The target is an antirestriction protein from Pseudomonas: MIIQDQESTPVTSTIVADADRLDFFPTYFGKYFMAGENLLYVHADRFVQNYQRGYWNFYTLSNGGFFAALDTDKEQHVVIADNYCSERMSAEAAGVTLMLFVLGRLLAARIPENESDRFIDLYHKLREFALEHAEAQAILTAID

The starting design is a 71-residue minibinder: SYEEYLRYFVSFMVEKGKKYSGQSIDVDIVVKYVLKNYSKEDVLDGLALAIEVLDEGKELLISIYNGVKNS

In silico complex, binder last:
């Protein structure tokens, strides 16, 4: 069977301007924004080998998703023992990976169903971007 | 300015894994910021979840929680 080319609009990312950074985590995590931001740094410290704290760029996605990534050109070595993952990836791919883990962790917590549904939606939107990413294989290996 | 302080606070939250270089967080300013955008109940719910899901580094979050609760 020949699969016909499907018309779709690629998910694109846009960097958040400095003036809008204060609202980034509250916009996506709502009242849970302190949990979301702190979980990001906890996951970075645990999974990124030789993690060096730095400036994070914030990104919005054209489908309504989001992620954050370190502002660096250095290759990131992501190791997740429970997933048998040892992947080298860009800071952007690592940021996508880390945010997928953060959203997954929030979904494992006891939160109201309406918040859980919202985080499920955000998880799927970010996963959609991850599947189109040049480093999709590394990202998908890490979150497996 | 107040906006500059809040931007600095967001940078601190982004950099949670590193200590503030010789400066303390003004809990009262953080309390004012969160209550500007959220009800007291929502702020306490959000902070309770953060304290629950984090294994370490909770002292600042607990201080903010107490500041909101007592405001």
């Amino acid at each position: 069977m020949i699969i016909q080319d499907q018309e779709s609009t690629p998910v694109t990312s846009t960097i958040v301007a400095d003036a809008d950074r204060l609202d980034f985590f509250p916009t996506y995590f709502g009242k849970y924004f302190m949990a979301g931001e702190n979980l990001l740094y906890v996951h970075a410290d645990r999974f990124v080998q030789n993690y060096q704290r730095g400036y994070w760029n914030f990104y919005t996605l054209s489908n309504g998703g989001f992620f954050a990534a370190l502002d660096t050109d250095k290759e990131q070595h992501v190791v997740i023992a429970d997933n048998y993952c040892s992947e080298r990836m860009s800071a952007e791919a690592a940021g996508v990976t880390l945010m997928l883990f953060v959203l997954g962790r929030l979904l494992a917590a006891r939160i109201p169903e309406n918040e859980s549904d919202r985080f499920i939606d955000l998880y799927h939107k970010l996963r959609e971007f991850a599947l189109e990413h040049a480093e999709a294989q590394a990202i998908l290996t890490a979150i497996d | 300015s107040y906006e500059e302080y809040l931007r600095y606070f967001v940078s601190f939250m982004v950099e949670k894994g590193k200590k503030y270089s010789g400066q303390s967080i003004d809990v009262d300013i953080v309390v004012k910021y969160v209550l500007k955008n959220y009800s007291k109940e929502d702020v306490l719910d959000g902070l309770a979840l953060a304290i629950e899901v984090l294994d370490e580094g909770k002292e600042l979050l607990i201080s903010i929680y107490n500041g909101v609760k007592n405001s």

The site is largely helical. A hydrophobic stretch of the target, Phe33, Met34, Ala35 and Leu39, follows a loop carrying Lys31, with Leu22 and Tyr41 offering further surface. The binder's third helix lays Leu47, Leu49, Ala50 and Val53 against that stretch, while its Asp42 and Asp45 both form salt bridges with target Lys31. All the structures and binding outcomes here are computed predictions, and none has been measured experimentally.

We begin with G17R and L54F together, and the predicted strength of binding shrinks sharply. Binder Gly17 only grazes target Arg53, whereas Leu54 rests against target Asn38 and Leu39. The variant cannot be placed reliably on the target, so there are no new contacts to read. A phenylalanine may be too bulky for the leucine's seat, but this pair does not separate the two changes.

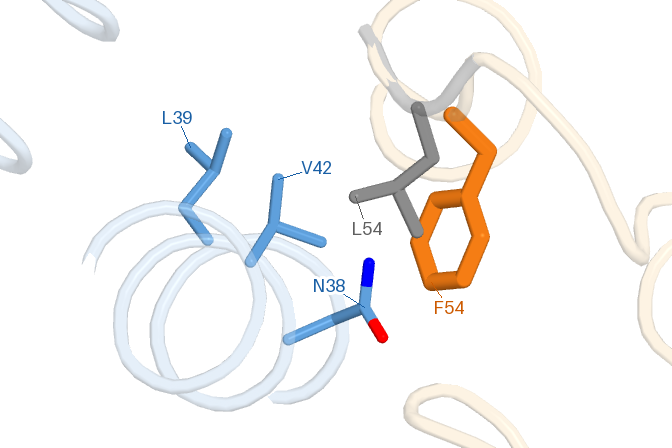
L54F beside target Asn38, Leu39 and Val42, with the old side chain in gray, the new one in orange and target residues in blue. These views use one predicted model apiece and draw its polar contacts as dashes; the text counts only contacts that most of the models share.

Next come L6K and A50I, which our model estimates to diminish binding greatly. Binder Leu6 lies against target Leu22, and Ala50 against target Met34 and Ala35. Adding a charge to one hydrophobic contact or bulk to the other could explain why no dependable pose emerges.

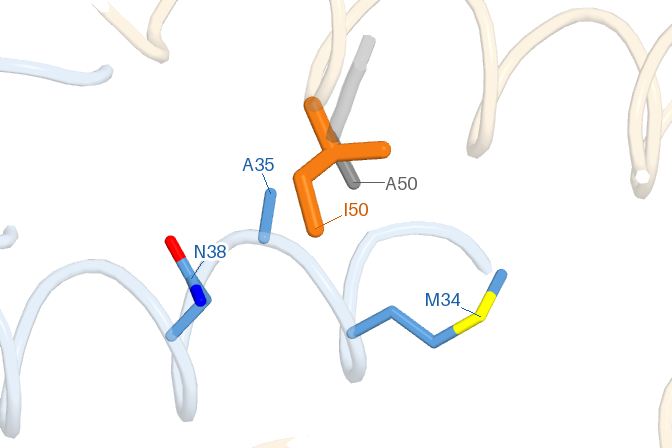
A50I with target Met34, Ala35 and Asn38.

With Y33I and D45Q, binding to the target probably deteriorates. Isoleucine cannot make the hydrogen bond that binder Tyr33 gives to the backbone of target Leu22. Glutamine still reaches target Lys31, but with a neutral hydrogen bond in place of a salt bridge. Binder Tyr38 also lets go of target Gly30, and any of these losses might contribute.

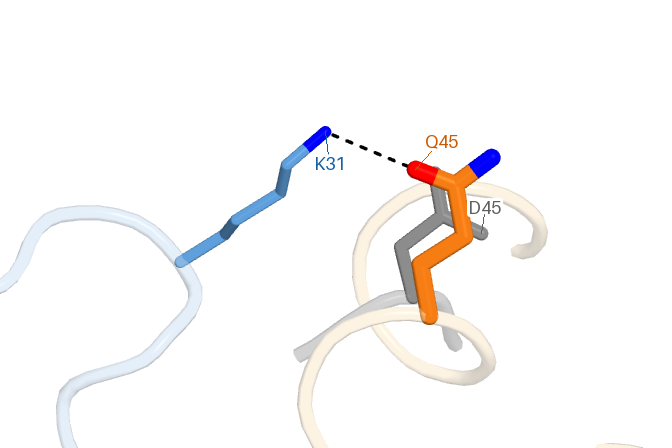
D45Q next to target Lys31.

Evaluated alone, K16F neither helps nor hurts predicted binding appreciably. Neither the lysine nor the phenylalanine holds a consistent contact with the target, which probably explains the indifference. The starting sequence remains the working design.

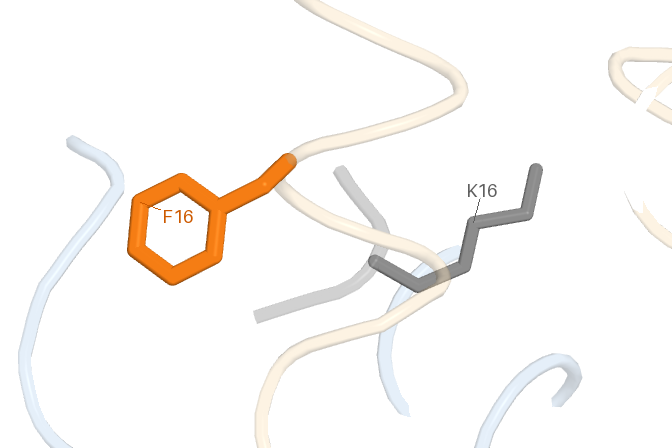
K16F, with the old binder laid onto the new pose and no target residue near enough to draw.

For G17Q, the modelled strength of binding stays about the same. The glancing contact with target Arg53 goes, and the glutamine finds no lasting partner. The backbone of binder Phe12 gains a hydrogen bond to target Glu37, perhaps offsetting contacts lost at target Gly30 and Met34. The change is not kept.

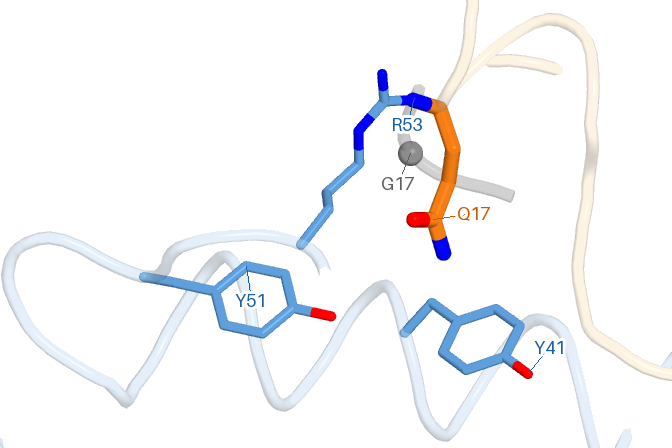
G17Q with target Tyr41, Tyr51 and Arg53.

When K16F is paired with D42E, our model estimates much weaker binding, with no trustworthy pose. Since K16F alone is tolerated, suspicion falls on D42E or on the combination. Binder Asp42 forms a salt bridge with target Lys31, and although glutamate keeps the charge, its extra methylene may spoil the geometry.

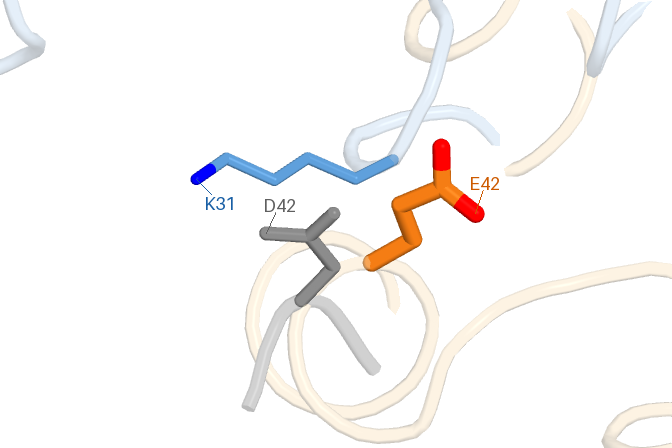
D42E near target Lys31, with the variant laid onto the earlier design's pose.

With E4D and G17R, binding probably improves, and both enter the working design. Neither new side chain engages the target steadily, and two hydrophobic contacts lapse, binder Val34 with target Met34 and binder Leu49 with target Ala35. The contacts do not explain the gain. Arg17 is evidently acceptable here, which makes L54F the likelier problem in the first step.

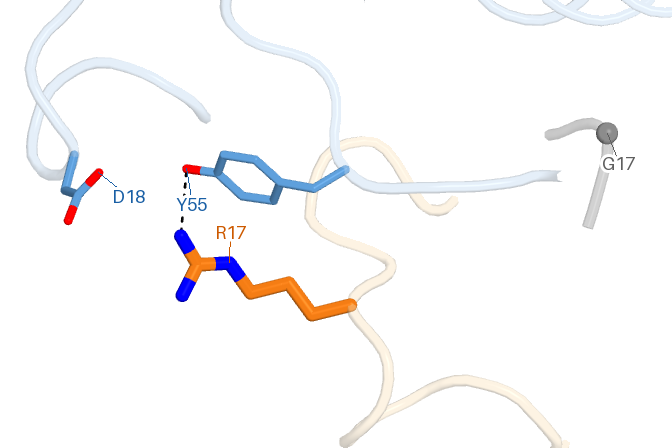
G17R with target Asp18 and Tyr55, the old binder laid onto the new pose.

The next step combines G46S and L54F, which hurt predicted binding badly and leave the pose unresolved. Binder Gly46 just brushes target Lys31 and Tyr32, where there may be little room for a side chain. Both Phe54 variants have now fared poorly, suggesting that target Asn38 and Leu39 suit leucine better than a rigid ring, though L54F has not been isolated.

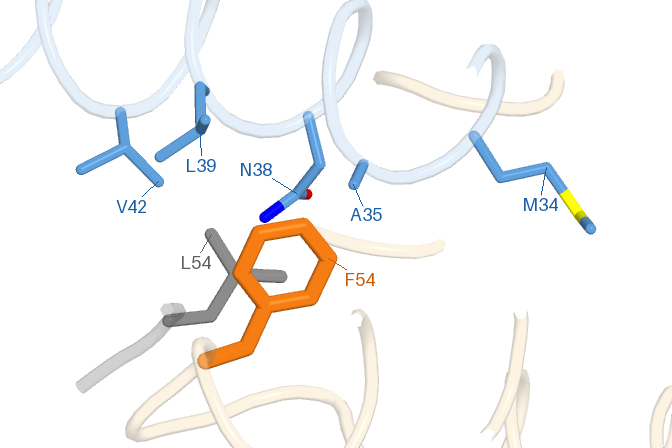
L54F among target Met34, Ala35, Asn38, Leu39 and Val42.

For K16L with Y20L, the computed strength of binding grows, and both are carried forward. Neither original residue has a steady partner, and of the new leucines only Leu16 reaches the target, lightly, at Leu22. The binder shifts, however, bringing its Phe9 onto target Met34 and moving its Arg7 from target Leu22 to the like-charged Arg53. The benefit may come from this reseating of the first helix.

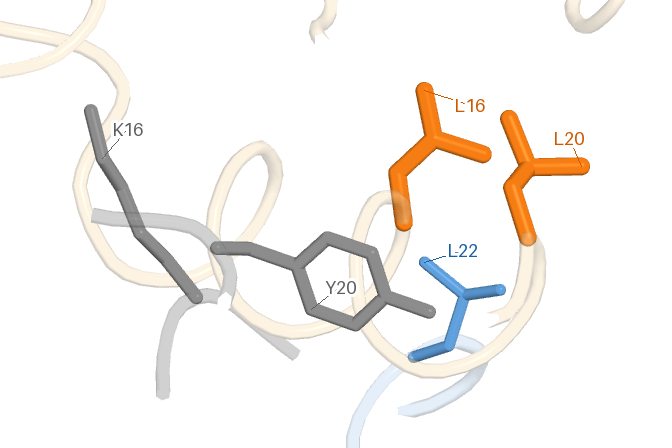
K16L and Y20L with target Leu22, the old binder laid onto the new pose.

Our model estimates that E15S diminishes binding severely. In the working design, binder Glu15 lies against target Arg21 and Leu22 and forms a salt bridge with the arginine. Serine, short and neutral, keeps none of this, and contacts from the same helix to target Met34 and Glu37 go too. The charge pair plausibly holds the helix in this position.

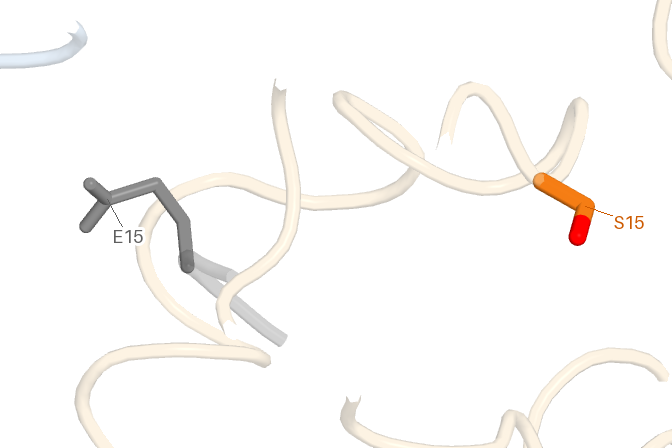
E15S, with the old binder laid onto the new pose and no target residue within drawing range.

With M13Y and K18L, binding probably deteriorates a great deal. Replacing binder Lys18 removes a positive charge close to target Arg21, which ought to be welcome, but the leucine finds no partner and Tyr13 only skims target Tyr41. The pose moves, parting binder Phe9 from target Met34 while Val10 meets target Leu22. That rearrangement may cost more than the relief of repulsion returns.

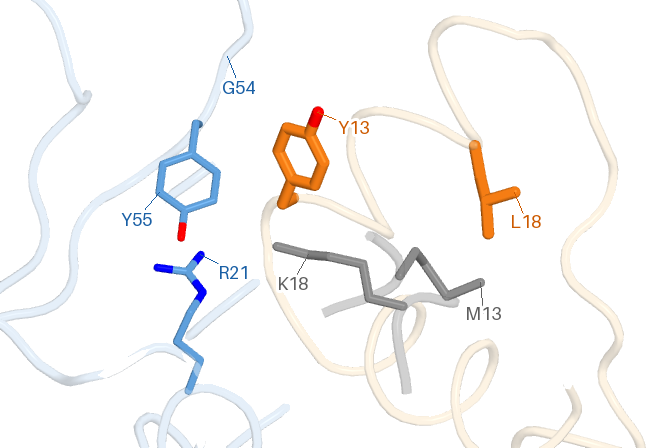
M13Y and K18L with target Arg21, Gly54 and Tyr55, the old binder laid onto the new pose.

Evaluated together, Y8E and M13Y help predicted binding and join the working design. Binder Tyr8 gives up faint contacts with target Asn38 and Tyr41, and neither new residue contacts the target consistently. The effect looks indirect: binder Tyr5 replaces Arg7 against target Arg53, removing a like-charge pairing, while Val10 reaches target Glu37 and Phe12 takes over from Phe9 on target Met34. M13Y has now appeared in both a loss and a gain, so its companion seems to matter.

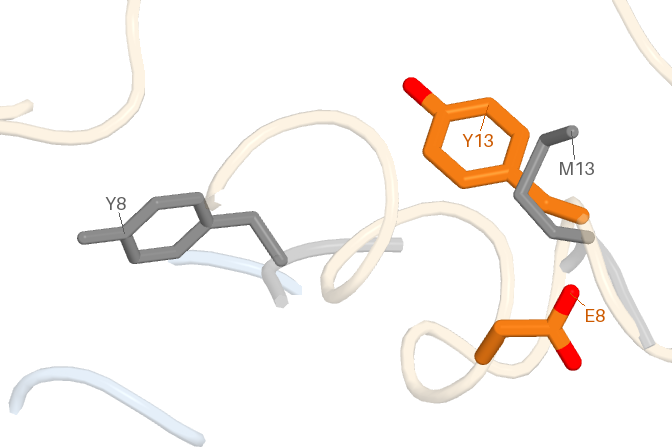
Y8E and M13Y, with the old binder laid onto the new pose and no target residue close enough to show.

For E15H with V53L, the predicted strength of binding falls steeply. Histidine settles against target Phe58, giving up the salt bridge to target Arg21. On the binder's third helix, Leu53 keeps the valine's contact with target Leu39 but loses target Arg105. The serine result suggests that losing Glu15 could suffice, although both changes may contribute.

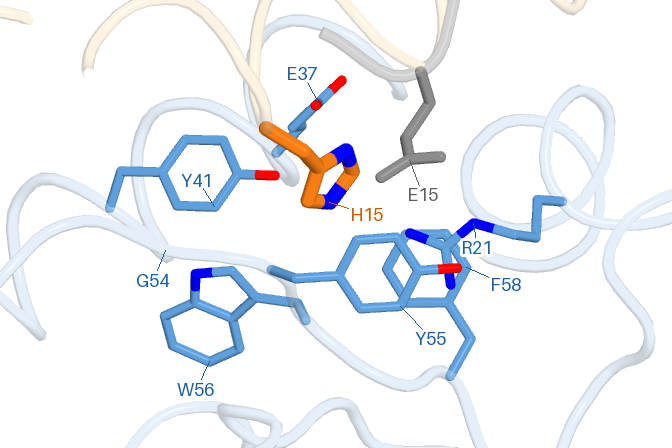
E15H with target Arg21, Glu37, Tyr41, Gly54, Tyr55, Trp56 and Phe58, the old binder laid onto the new pose.

Our model estimates that E15I with D45E greatly diminishes binding. Binder Glu45 looks comfortable, retaining the salt bridge to target Lys31 and adding a hydrogen bond to target Tyr32. Ile15, however, loses hold of target Arg21 and Leu22, and the pose shifts. The contacts point again toward position 15.

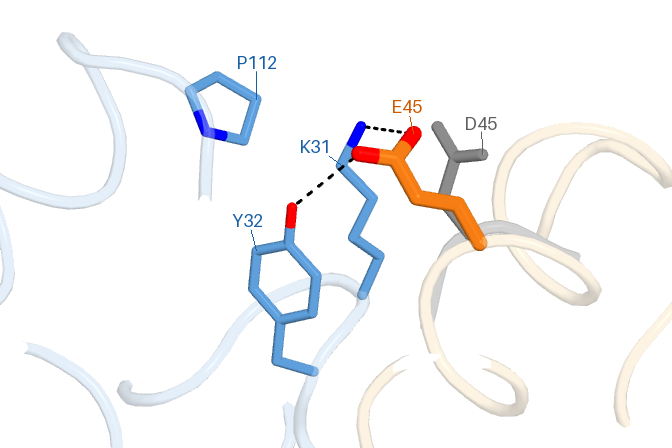
D45E with target Lys31, Tyr32 and Pro112.

With V53I, binding probably persists about unchanged, and the working design keeps its valine. Isoleucine preserves the contacts with both target Leu39 and Arg105. Like valine, and unlike leucine, it branches at the beta carbon, which may be the shape this spot prefers.

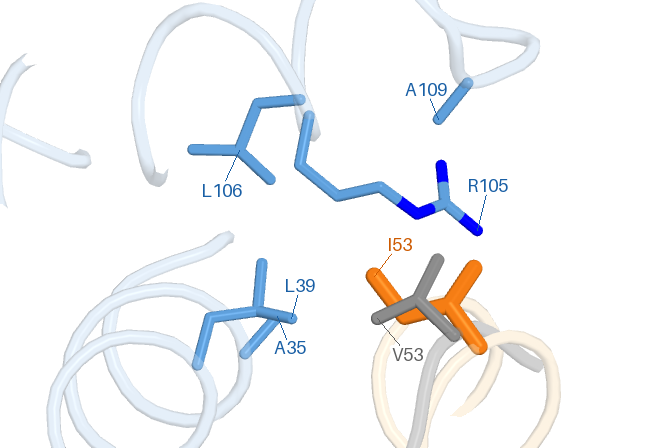
V53I among target Ala35, Leu39, Arg105, Leu106 and Ala109.

Evaluated on its own, K19M hurts predicted binding heavily. Binder Lys19 leans on target Leu22, but methionine, though more hydrophobic, does not keep that contact. The binder moves, gaining contacts at target Tyr41 and Arg110 while its first helix loses others at target Glu37 and Arg53. The lysine seems to support this pose, though the contacts do not reveal how.

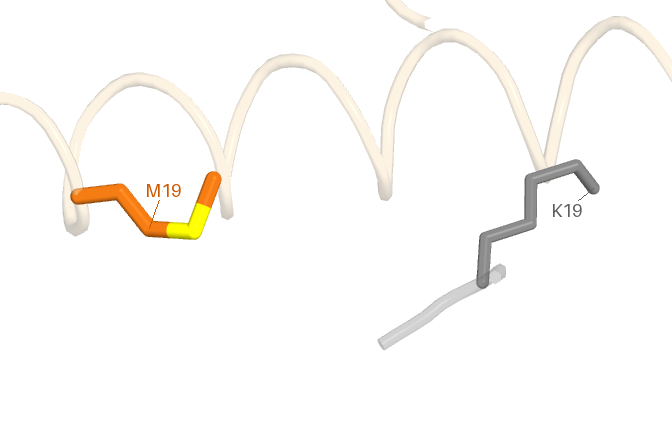
K19M, with the old binder laid onto the new pose and no target residue near enough to include.

For E15I with V34L, the modelled strength of binding shrinks drastically. This time binder Ile15 does lie against target Arg21 and Leu22, and Leu34 covers target Phe33 and Met34, where valine only grazed the methionine. The salt bridge is still absent, and binder Leu54 also loses target Leu39. Hydrophobic contact at position 15 apparently cannot substitute for the charge.

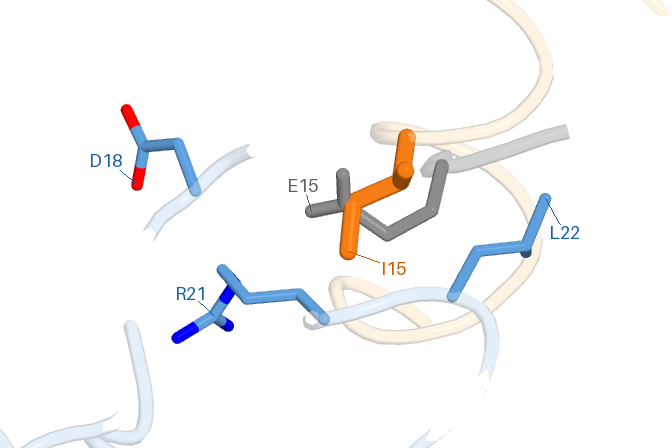
E15I with target Asp18, Arg21 and Leu22.

Our model estimates that Y38W boosts binding greatly, and it is kept. In the working design, Tyr38, in the loop before the binder's third helix, touches only target Phe33. The larger indole spans target Pro26, Gly30, Lys31 and Phe33, probably filling a surface that tyrosine covers only partly. The pose shifts as well, putting binder Phe9 and Val10 on target Met34 and Tyr13 on target Phe33, at the expense of some earlier contacts with target Glu37 and Arg53.

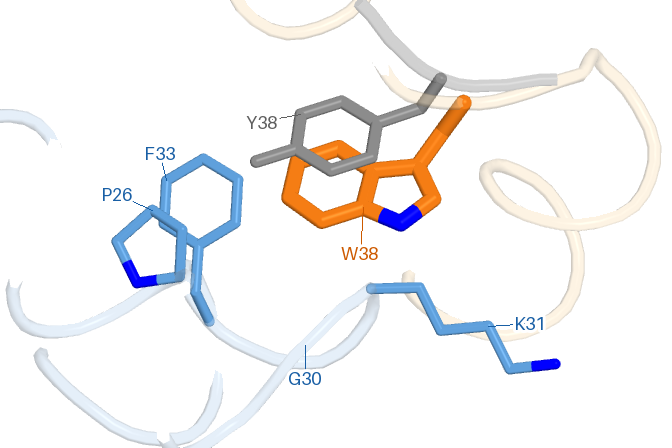
Y38W with target Pro26, Gly30, Lys31 and Phe33.

With V53E, binding probably deteriorates severely, and no reliable pose remains. The neighboring target Arg105 might seem to invite an acid, but binder Val53 makes nonpolar contact there and with target Leu39. A carboxylate would probably pay heavily for shedding water in that setting.

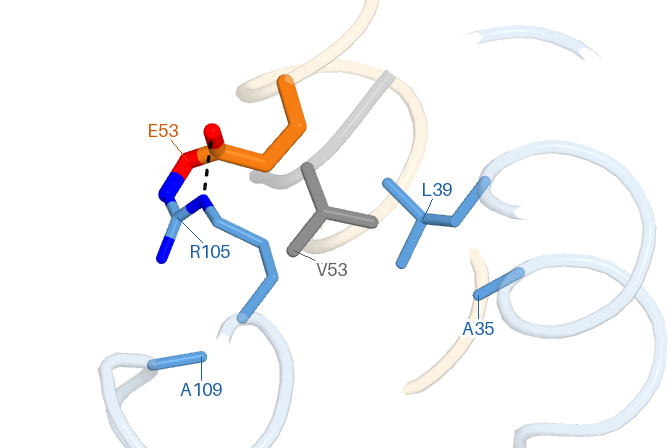
V53E with target Ala35, Leu39, Arg105 and Ala109.

The best design carries E4D, Y8E, M13Y, K16L, G17R, Y20L and Y38W, and is predicted to bind far better than the start, with a confidently modelled interface: SYEDYLREFVSFYVELRKKLSGQSIDVDIVVKYVLKNWSKEDVLDGLALAIEVLDEGKELLISIYNGVKNS

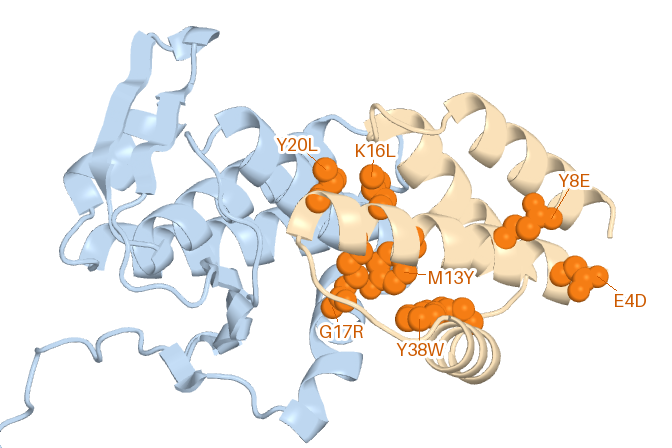
The whole final complex, with the target in pale blue, the binder in pale orange and the side chains that differ from the start as orange spheres.

The predictions favor a binder that covers the target's hydrophobic stretch and pairs with the charges around it. The clearest single gain is tryptophan at binder position 38, spread over target Pro26, Gly30, Lys31 and Phe33. Beside it, binder Asp42 and Asp45 hold target Lys31, while Leu49, a beta-branched hydrophobic residue at 53, and Leu54 cover the region around target Ala35 and Leu39.

On the first helix, several residues that arrive with little or no contact end up in the interface. Binder Tyr13 joins Phe9 and Val10 on target Met34, Leu16 meets target Asn38, Arg17 forms a salt bridge with target Glu37, and Leu20 lies on target Tyr41 and Val42. These four changes all come in pairs, so their individual worth is uncertain. The predictions also favor keeping binder Glu15 and Lys19, although both were tested in earlier poses and the Glu15 salt bridge is not among the final contacts.

The changes to avoid, by these predictions, are a charge at binder position 53, loss of the acid at 15 and methionine at 19. On the weaker evidence of paired changes, they also argue against a longer acid at 42, an aromatic ring at 54 and extra bulk at the small residues Gly46 and Ala50.